Engineer: The target is a tetratricopeptide repeat protein from Moorena: MRQAGKYQQALMTYEKAIGLWPRYANARNSDLAEAHWGRCYSLNSLGRTQEGMAACDQALALKPDYPEALWSKGAALESQNTPTAITQALTLYEQAIAIKPDFADAWINRGVALHKLGRYSEAIKAYERAIKLNPNSADAWSNLGAALWQVGQLDQAINAMEKALQIQPNHPNAKNLRQQARQKLGR

The starting design is a 69-residue minibinder: MSSRGGDERRRSMLEFLIRIFFFLLRFLLPIAEELRETEDDEEAEEAREDFRSLLADFIETARDIREIL

Here is the predicted structure of the unmutated complex.
Amino acid sequence: MRQAGKYQQALMTYEKAIGLWPRYANARNSDLAEAHWGRCYSLNSLGRTQEGMAACDQALALKPDYPEALWSKGAALESQNTPTAITQALTLYEQAIAIKPDFADAWINRGVALHKLGRYSEAIKAYERAIKLNPNSADAWSNLGAALWQVGQLDQAINAMEKALQIQPNHPNAKNLRQQARQKLGR
Amino acid sequence: MSSRGGDERRRSMLEFLIRIFFFLLRFLLPIAEELRETEDDEEAEEAREDFRSLLADFIETARDIREIL
């Protein structure tokens, strides 16, 4: 609830800025694009993903090479949770990465989309890239471990989950998967 | 199953709040300058009210950042 309230406030803030836009004679298209992306990100976080996609399209109309808007539009598409939508999301994440190769969140989301499509070896490589960019992401380590579990690399999955727990000791997904992998190995 | 943990969600919120903060910082001064020079009519007063609301949002954003840090 507190985070939802913050996203709702952010949405209204960006809408106010857009409303004042016609009075700002020196306005840049990049600033207006940023306001529309802020709406997109906020709407997606509130679960209003159809509106979020429309806002991201407005940002991309103003700034076509905009990795954050591509990434956020991909996230909205991925939430539809169909193979077609996830494949479309994957294309958008790859476009974001092509513009900004050090965009760790886009690499994580590429990995998640690949994982949902059953393309686990590719997901592992995407998560490894994200970890190289940000070694302190407990979620990236946990996601790597989950993909390793899916390909039967249980020792490596445990090691990845232990890294996630070193960073965030109470990480619930890492705890659960490490326990499951240990049980399967009889340890 | 991929998800973000509680600490990662707090860090993502902090990063977003910092983006809002710097967006508003770039936006507020030029708009304040424009509105100071605008003639007093009903449309201009509505814009000044919207600006004051946006300034309150800027202050609230700064407070939210401080509370997370």
């Amino acid at each position: 609830m507190r985070q939802a309230g913050k996203y709702q406030q952010a949405l209204m803030t960006y809408e106010k800025a857009i409303g004042l836009w016609p009075r700002y004679a020196n306005a840049r298209n990049s600033d207006l694009a940023e306001a529309h992306w802020g709406r997109c990100y906020s709407l997606n976080s509130l679960g209003r993903t159809q509106e979020g996609m429309a806002a991201c399209d407005q940002a991309l109309a103003l700034k076509p090479d905009y990795p954050e808007a591509l990434w956020s539009k991909g996230a909205a598409l991925e939430s539809q949770n169909t193979p077609t939508a996830i494949t479309q999301a994957l294309t958008l994440y790859e476009q974001a990465i092509a513009i900004k190769p050090d965009f760790a969140d886009a690499w994580i989301n590429r990995g998640v989309a690949l994982h949902k499509l059953g393309r686990y070896s590719e997901a592992i490589k995407a998560y490894e890239r994200a970890i190289k960019l940000n070694p302190n992401s407990a979620d990236a380590w946990s996601n790597l471990g989950a993909a390793l579990w899916q390909v039967g690399q249980l020792d490596q999955a445990i090691n990845a989950m232990e890294k996630a727990l070193q960073i965030q000791p109470n990480h619930p997904n890492a705890k659960n998967l490490r326990q499951q992998a240990r049980q399967k190995l009889g340890r | 199953m991929s998800s973000r943990g509680g600490d990662e969600r707090r860090r993502s919120m902090l990063e977003f709040l910092i983006r809002i903060f710097f967006f508003l910082l770039r936006f507020l001064l030029p708009i304040a300058e424009e509105l100071r020079e605008t003639e007093d009519d009903e449309e201009a007063e509505e814009a000044r009210e919207d600006f004051r609301s946006l300034l309150a949002d800027f202050i609230e954003t700064a407070r939210d950042i401080r509370e997370i840090l």

What does the site look like?

Analyst: The binder's two helices lie against a mostly helical surface. The target offers a patch around Ala10, Tyr14 and Trp37, bordered by basic Lys6, Lys16 and Arg23 and acidic Asp31 and Glu34. The binder's N-terminal end reaches target Asp105 and Asp139. All structures here, and all verdicts on whether binding rises, falls or holds, are computed rather than measured.

Engineer: Would R4Y, R19D, I20A and R48K together mature affinity?

Analyst: No, predicted affinity stays about flat. Binder positions 4 and 19 lose salt bridges to target Asp105 and Glu68, and Ala20 only grazes target Tyr14. The pose shifts, and Tyr4 hydrogen-bonds to target Ser142 and Asn143, which may compensate. Position 48 remains off the interface.

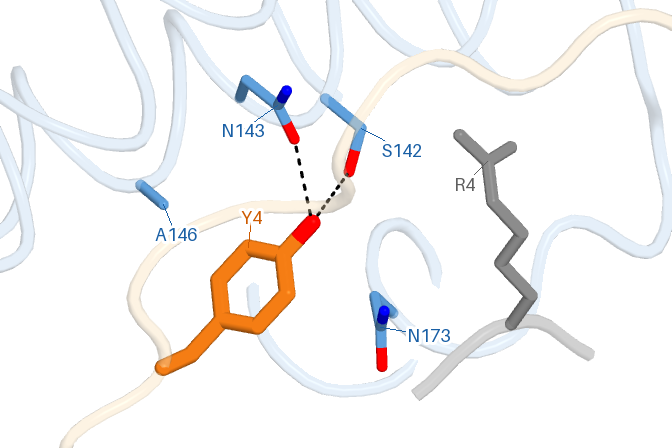
R4Y near target Ser142 and Asn143, with the old side chain gray, the new one orange and target residues blue. In every panel, a dashed line is a polar contact in that particular model; a bond that most other predictions lack is treated as absent in the text.

Engineer: Are R4D, D7M, R10L and A47R likely to harm binding?

Analyst: No, they are predicted to be neutral. Binder Asp4 trades the bridge to target Asp105 for a backbone hydrogen bond to target Gln168, and position 47 moves from target Arg23 to Tyr24. Binder Met7 and Leu10 hardly reach the surface, so their added hydrophobicity probably buys little.

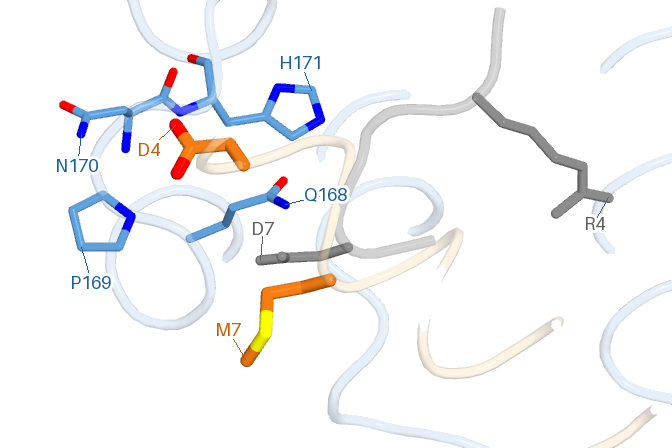
R4D and D7M near target Gln168 and His171.

Engineer: How would you classify the design with S2L, M13Y and F23I?

Analyst: Strongly affinity-reducing, by prediction. In the binder's first helix, Phe23 lies against target Tyr14, Ala17, Glu34 and Ala35, whereas the shorter Ile23 loses the alanines. Binder Tyr13 keeps its partners, while Leu2 swaps a hydrogen bond to target Asn143 for packing. Losing the ring is a plausible cause, though it isn't isolated.

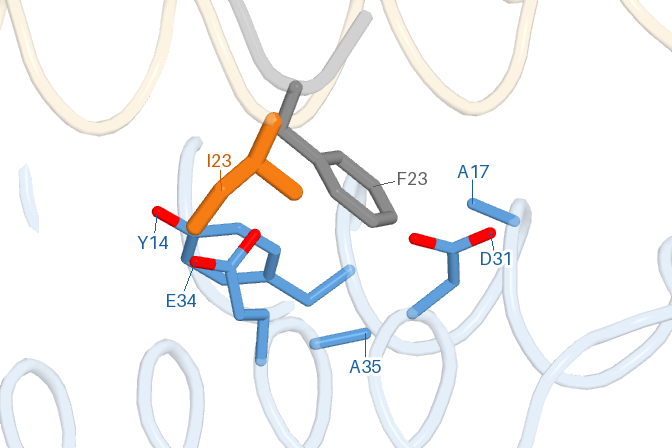
F23I among target Tyr14, Ala17, Glu34 and Ala35.

Engineer: Would R10Y, F51M and D57F count as affinity-maturing?

Analyst: No, they erode predicted affinity. In the binder's second helix, Asp57 forms a salt bridge with target Lys16 and hydrogen bonds with target Gln9 and Thr13. Phenylalanine covers that spot but cannot supply those polar interactions, which may explain the loss. Binder positions 10 and 51 give up only marginal contact.

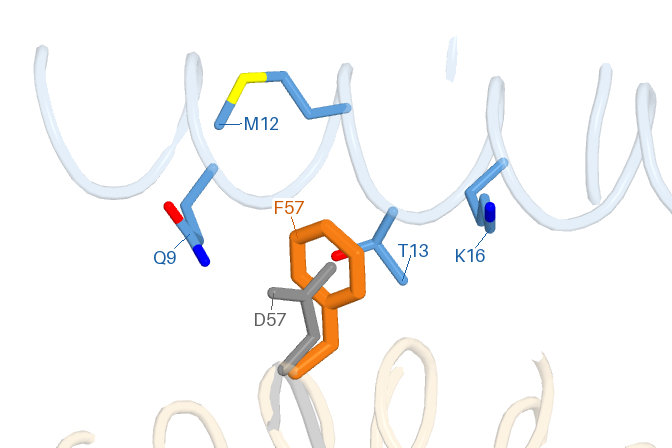
D57F beside target Gln9, Thr13 and Lys16.

Engineer: Is combining G5S, I20V, F27Q and A47F likely to be harmful?

Analyst: No, it is predicted to be beneficial, and this design replaces the start as the running best. Binder Ser5 keeps the backbone bond to target Asp139 and adds hydrogen bonds to that residue and target Gln168. Phe47 extends from target Arg23 onto Tyr24. Against that, Val20 loses target Ala10, and Gln27 gives up packing against target Ala17, Leu20, Trp21 and Tyr24. The new hydroxyl and ring may outweigh those losses, but no single edit can take the credit.

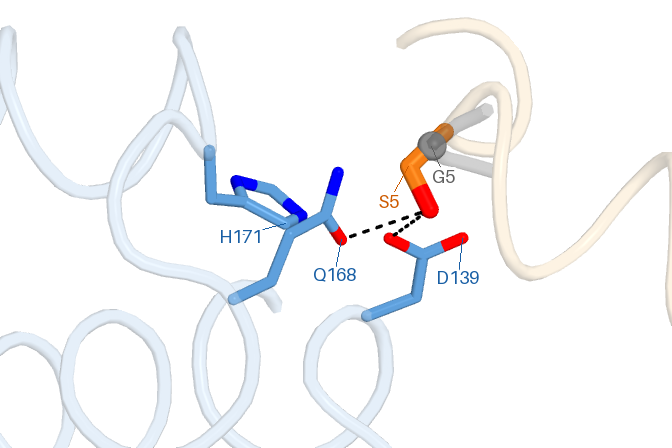
G5S near target Asp139 and Gln168.

Engineer: On that background, how do you classify S12M, E46I and D64N?

Analyst: Affinity-enhancing in the prediction, so these edits also carry forward into the running best. Binder Ser12 only skims target Tyr41, while the longer Met12 rests on target Trp71, a natural partner for methionine. Ile46 replaces a salt bridge to target Arg23 with packing, and Asn64 stays against target Lys6. Binder Arg4 also gains bonds to target Asp105 and Asn109, so the benefit may be shared.

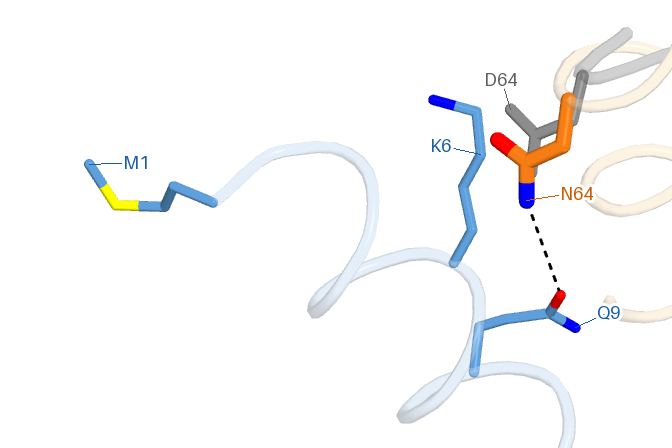
D64N near target Lys6 and Gln9.

Engineer: Would R11I, V20R, F47I and I68A mature affinity?

Analyst: No, computed affinity erodes. Binder Ile11 loses the salt bridge to target Asp105, Ile47 loses target Arg23, and Ala68 no longer reaches target Lys6. Arg20 does contact target Ala10 and Tyr14, but that largely nonpolar spot may suit its charge poorly.

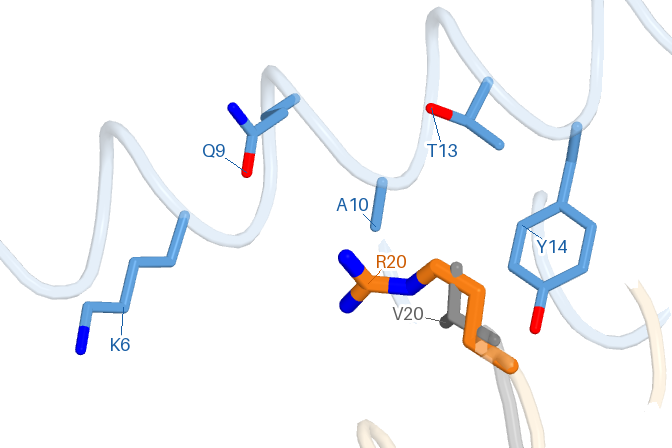
V20R beside target Ala10 and Tyr14.

Engineer: Are M1N, E8Q and I46Y likely to hurt binding?

Analyst: Yes, they are predicted to be harmful. Binder Asn1 lets go of target Val112 and His115, and Tyr46 leaves target Arg23. Gln8 removes a negative charge near target Asp105 and Asp139, but any relief apparently fails to offset the lost packing and the loss of binder Arg4's salt bridge.

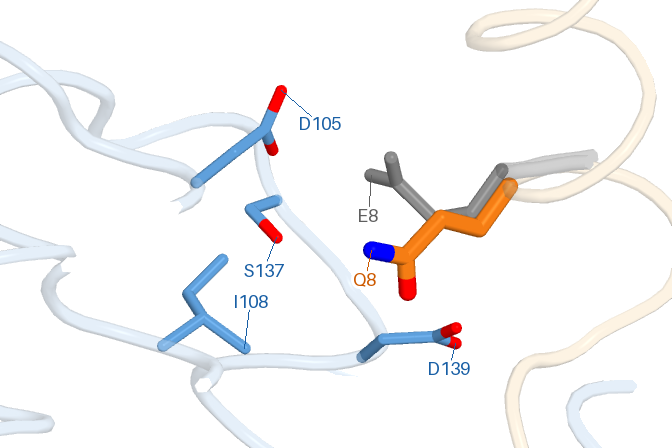
E8Q near target Asp105 and Asp139.

Engineer: Which class fits R4L, R11Q and R26W?

Analyst: Strongly affinity-reducing, as modelled, with no reliable bound arrangement to inspect. In the running best, Arg4 and Arg11 pair with target Asp105, and Arg26 with target Asp31 and Glu34. Removing them together probably costs too much charge complementarity.

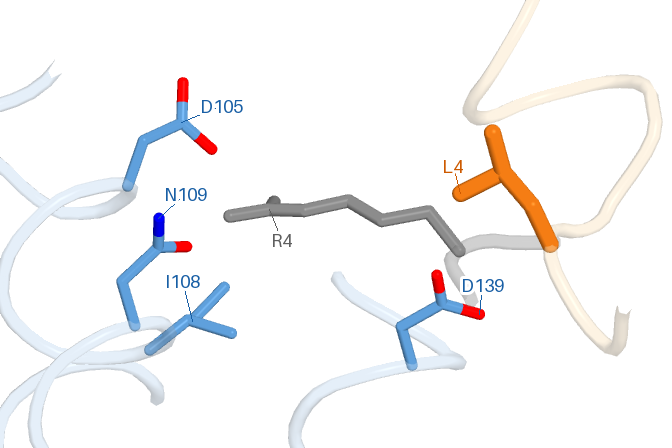
R4L overlaid on the earlier pose, near target Asp105 and Asn109.

Engineer: Would E8M, F23Q and I31G be considered affinity-maturing?

Analyst: No, predicted affinity erodes sharply, and the binder's placement becomes uncertain. Binder Phe23 again loses its ring, and glycine removes the side chain that Ile31 rests on target Tyr24. Glycine may also weaken the helix. The effect of Met8, replacing an acid near target Asp139, cannot be separated.

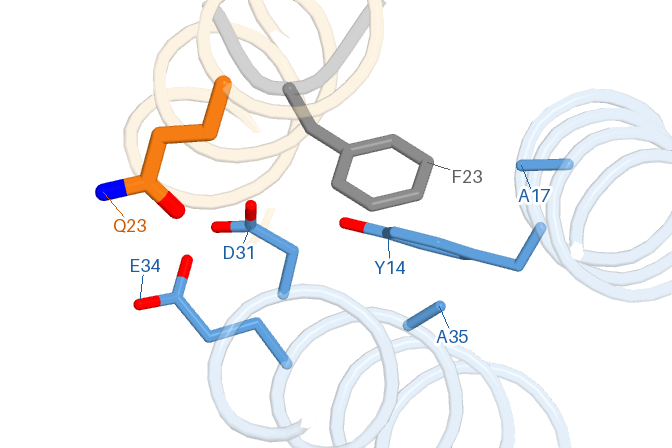
F23Q with target Tyr14, Ala17 and Glu34.

Engineer: Is a design with E8T, F16W, F47L and N64Y likely to harm binding?

Analyst: Yes, it is expected to be very harmful. Binder Trp16 keeps Phe16's partners, target Tyr7, Ala10, Tyr14, Trp37, Gly38 and Tyr41, but binder Arg4 and Arg19 lose their salt bridges. Perhaps the larger ring disturbs how the helix sits. Leu47 also drops away from target Arg23 and Tyr24. New contacts from Thr8 to target Asp139 and Tyr64 to target Gln9 don't rescue it.

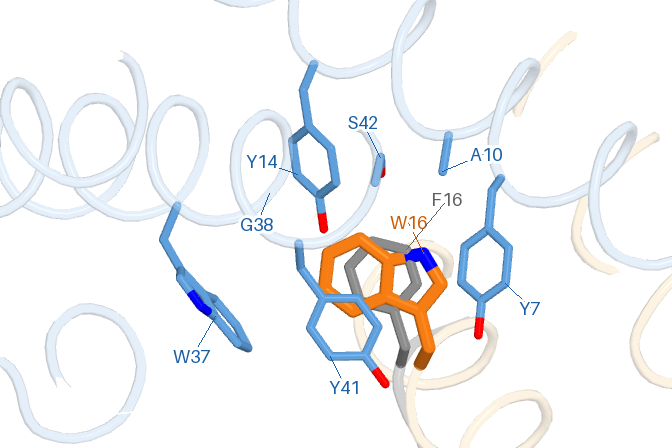
F16W among target Tyr7, Tyr14, Trp37 and Tyr41.

Engineer: How would you classify R4K, M13F and F47M?

Analyst: Neutral in the prediction, so the running best stands. Binder Phe13 meets target Gln3, Lys6 and Tyr7 as methionine does, and Met47 retains target Tyr24 but not Arg23. Lys4 loses arginine's bonds to target Asp105 and Asn109, suggesting that they are dispensable here.

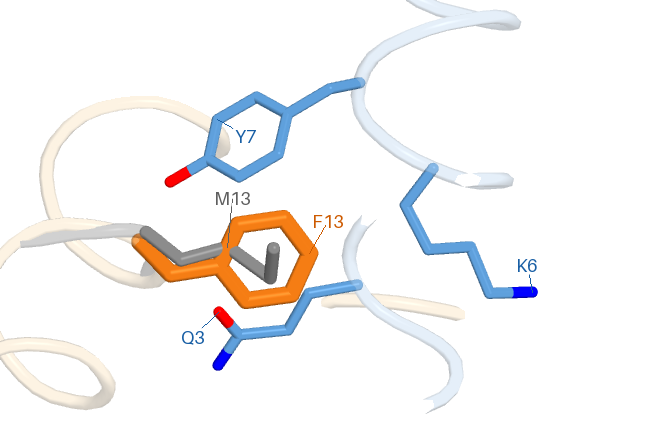
M13F against target Gln3, Lys6 and Tyr7.

Engineer: Would M1N, Q27K and D50F mature affinity?

Analyst: No, modelled affinity falls steeply, and no dependable complex emerges. In the running best, Asp50 forms a salt bridge with target Arg23 and a hydrogen bond with target Tyr24, which a phenyl ring cannot reproduce. That is a plausible cause, although replacing binder Met1 and charging the lightly engaged position 27 may contribute.

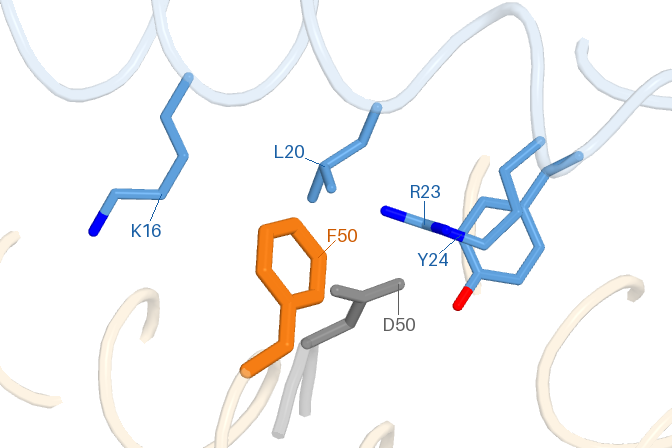
D50F overlaid on the earlier pose, near target Leu20, Arg23 and Tyr24.

Engineer: Are M1W, S5W, E8Y and V20Y likely to be harmful?

Analyst: Yes, severely so by prediction, with no trustworthy binding position. All introduce bulky aromatics. Crowding is possible where binder Ser5 and Glu8 approach target Asp139 and where Val20 meets target Tyr14, but there are no new contacts to confirm it.

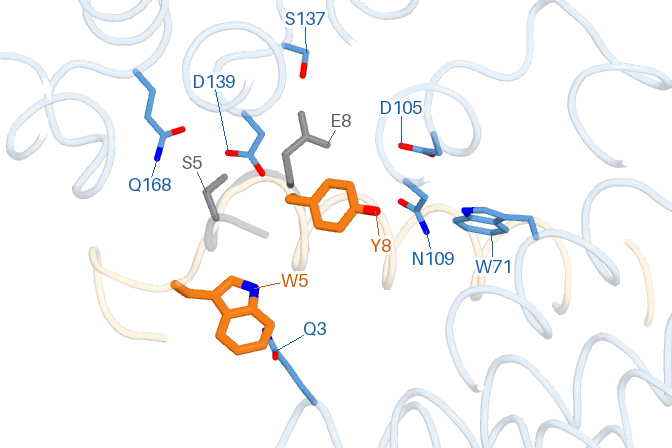
E8Y and S5W overlaid on the earlier pose, near target Asp105, Asp139 and Gln168.

Engineer: Where do D7N, E15K, R19K and I31K fall: enhancing, reducing or neutral?

Analyst: Affinity-reducing, as computed. Binder Lys15 turns a like-charge encounter with target Asp105 into a salt bridge, but binder Arg4 loses its own bridge there. Lys19 stays on target Trp37 yet loses target Glu68. Asn7 and Lys31 remain against target Gln168 and Tyr24, respectively. An added charge pair may simply displace another.

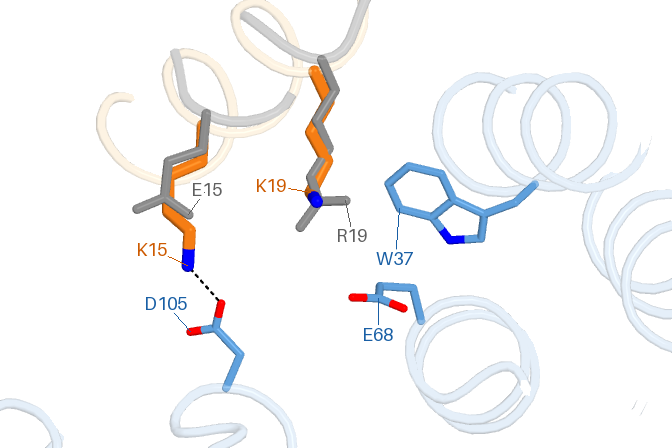
R19K and E15K near target Trp37, Glu68 and Asp105.

Engineer: Would F16K, E34L and L54D count as affinity-maturing?

Analyst: No, they greatly erode predicted affinity and leave the docking unresolved. Binder Lys16 would put a charge in the aromatic pocket that Phe16 fills, and Asp54 would replace leucine's packing against target Lys16 and Leu20. Burying those charges is probably costly. The role of binder position 34, previously against target Tyr24, is unclear.

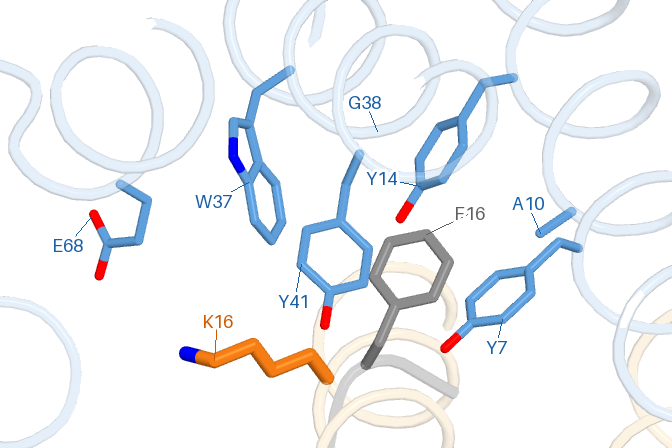
F16K overlaid on the earlier pose, among target Tyr7, Tyr14, Trp37 and Tyr41.

Engineer: Are M1I, L24K and E67D likely to damage binding?

Analyst: Yes, the predicted harm is large. Binder Ile1 keeps target His115 but loses Val112, and the shorter Asp67 keeps its bridge to target Lys6 but not Arg2. Lys24 stays on target Thr13 and adds a hydrogen bond to its backbone, perhaps at the price of burying a charge. These modest changes don't fully explain the drop.

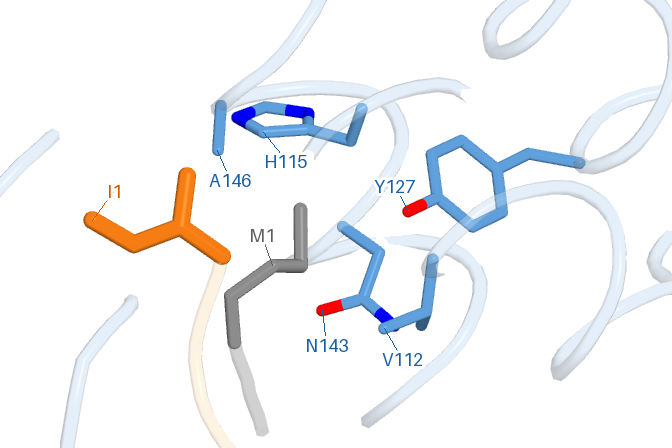
M1I near target Val112 and His115.

Engineer: How do you classify R4L, D7Y and I46T?

Analyst: Neutral, by prediction. Binder Tyr7 and Thr46 remain against target Gln168 and Arg23. Leu4 forfeits the bonds to target Asp105 and Asn109 without evident net cost, which suggests that the earlier design containing R4L suffers more from R11Q, R26W or the combination.

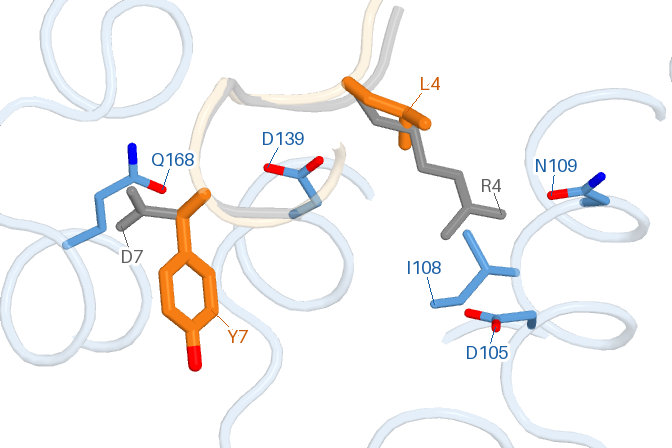
R4L and D7Y near target Asp105, Asp139 and Gln168.

Engineer: Which design comes out best overall?

Analyst: The one carrying G5S, S12M, I20V, F27Q, E46I, A47F and D64N, predicted to improve on the start with a confidently modelled interface: MSSRSGDERRRMMLEFLIRVFFFLLRQLLPIAEELRETEDDEEAEIFREDFRSLLADFIETARNIREIL

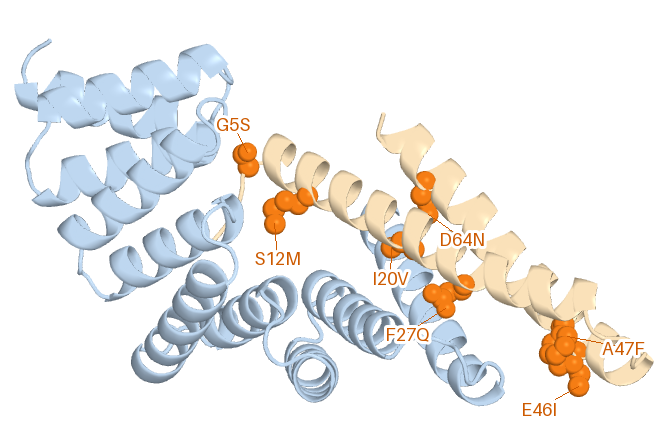
The whole final complex, with the target pale blue, the binder pale orange and side chains that differ from the start as orange spheres.

Engineer: What does this target want from a binder?

Analyst: The edits come in groups, so each preference is an inference. The predictions favor phenylalanine at binder positions 16 and 23, both against target Tyr14, supported by small or medium nonpolar side chains at 20 and leucines at 24 and 54. Around that core they favor matched charges: binder Arg11 with target Asp105, Arg26 with target Asp31 and Glu34, Asp50 with target Arg23, Asp57 with target Lys16, and Glu67 with target Arg2 and Lys6.

At the edges, they favor a small hydrogen-bonding residue at binder position 5 and packing from Met1, Met12 and Phe47, while positions 4 and 7 accept varied side chains. They disfavor charging the core, enlarging binder Phe16, removing Phe23's ring, replacing paired aspartates with aromatics, and crowding the N-terminal end with large rings.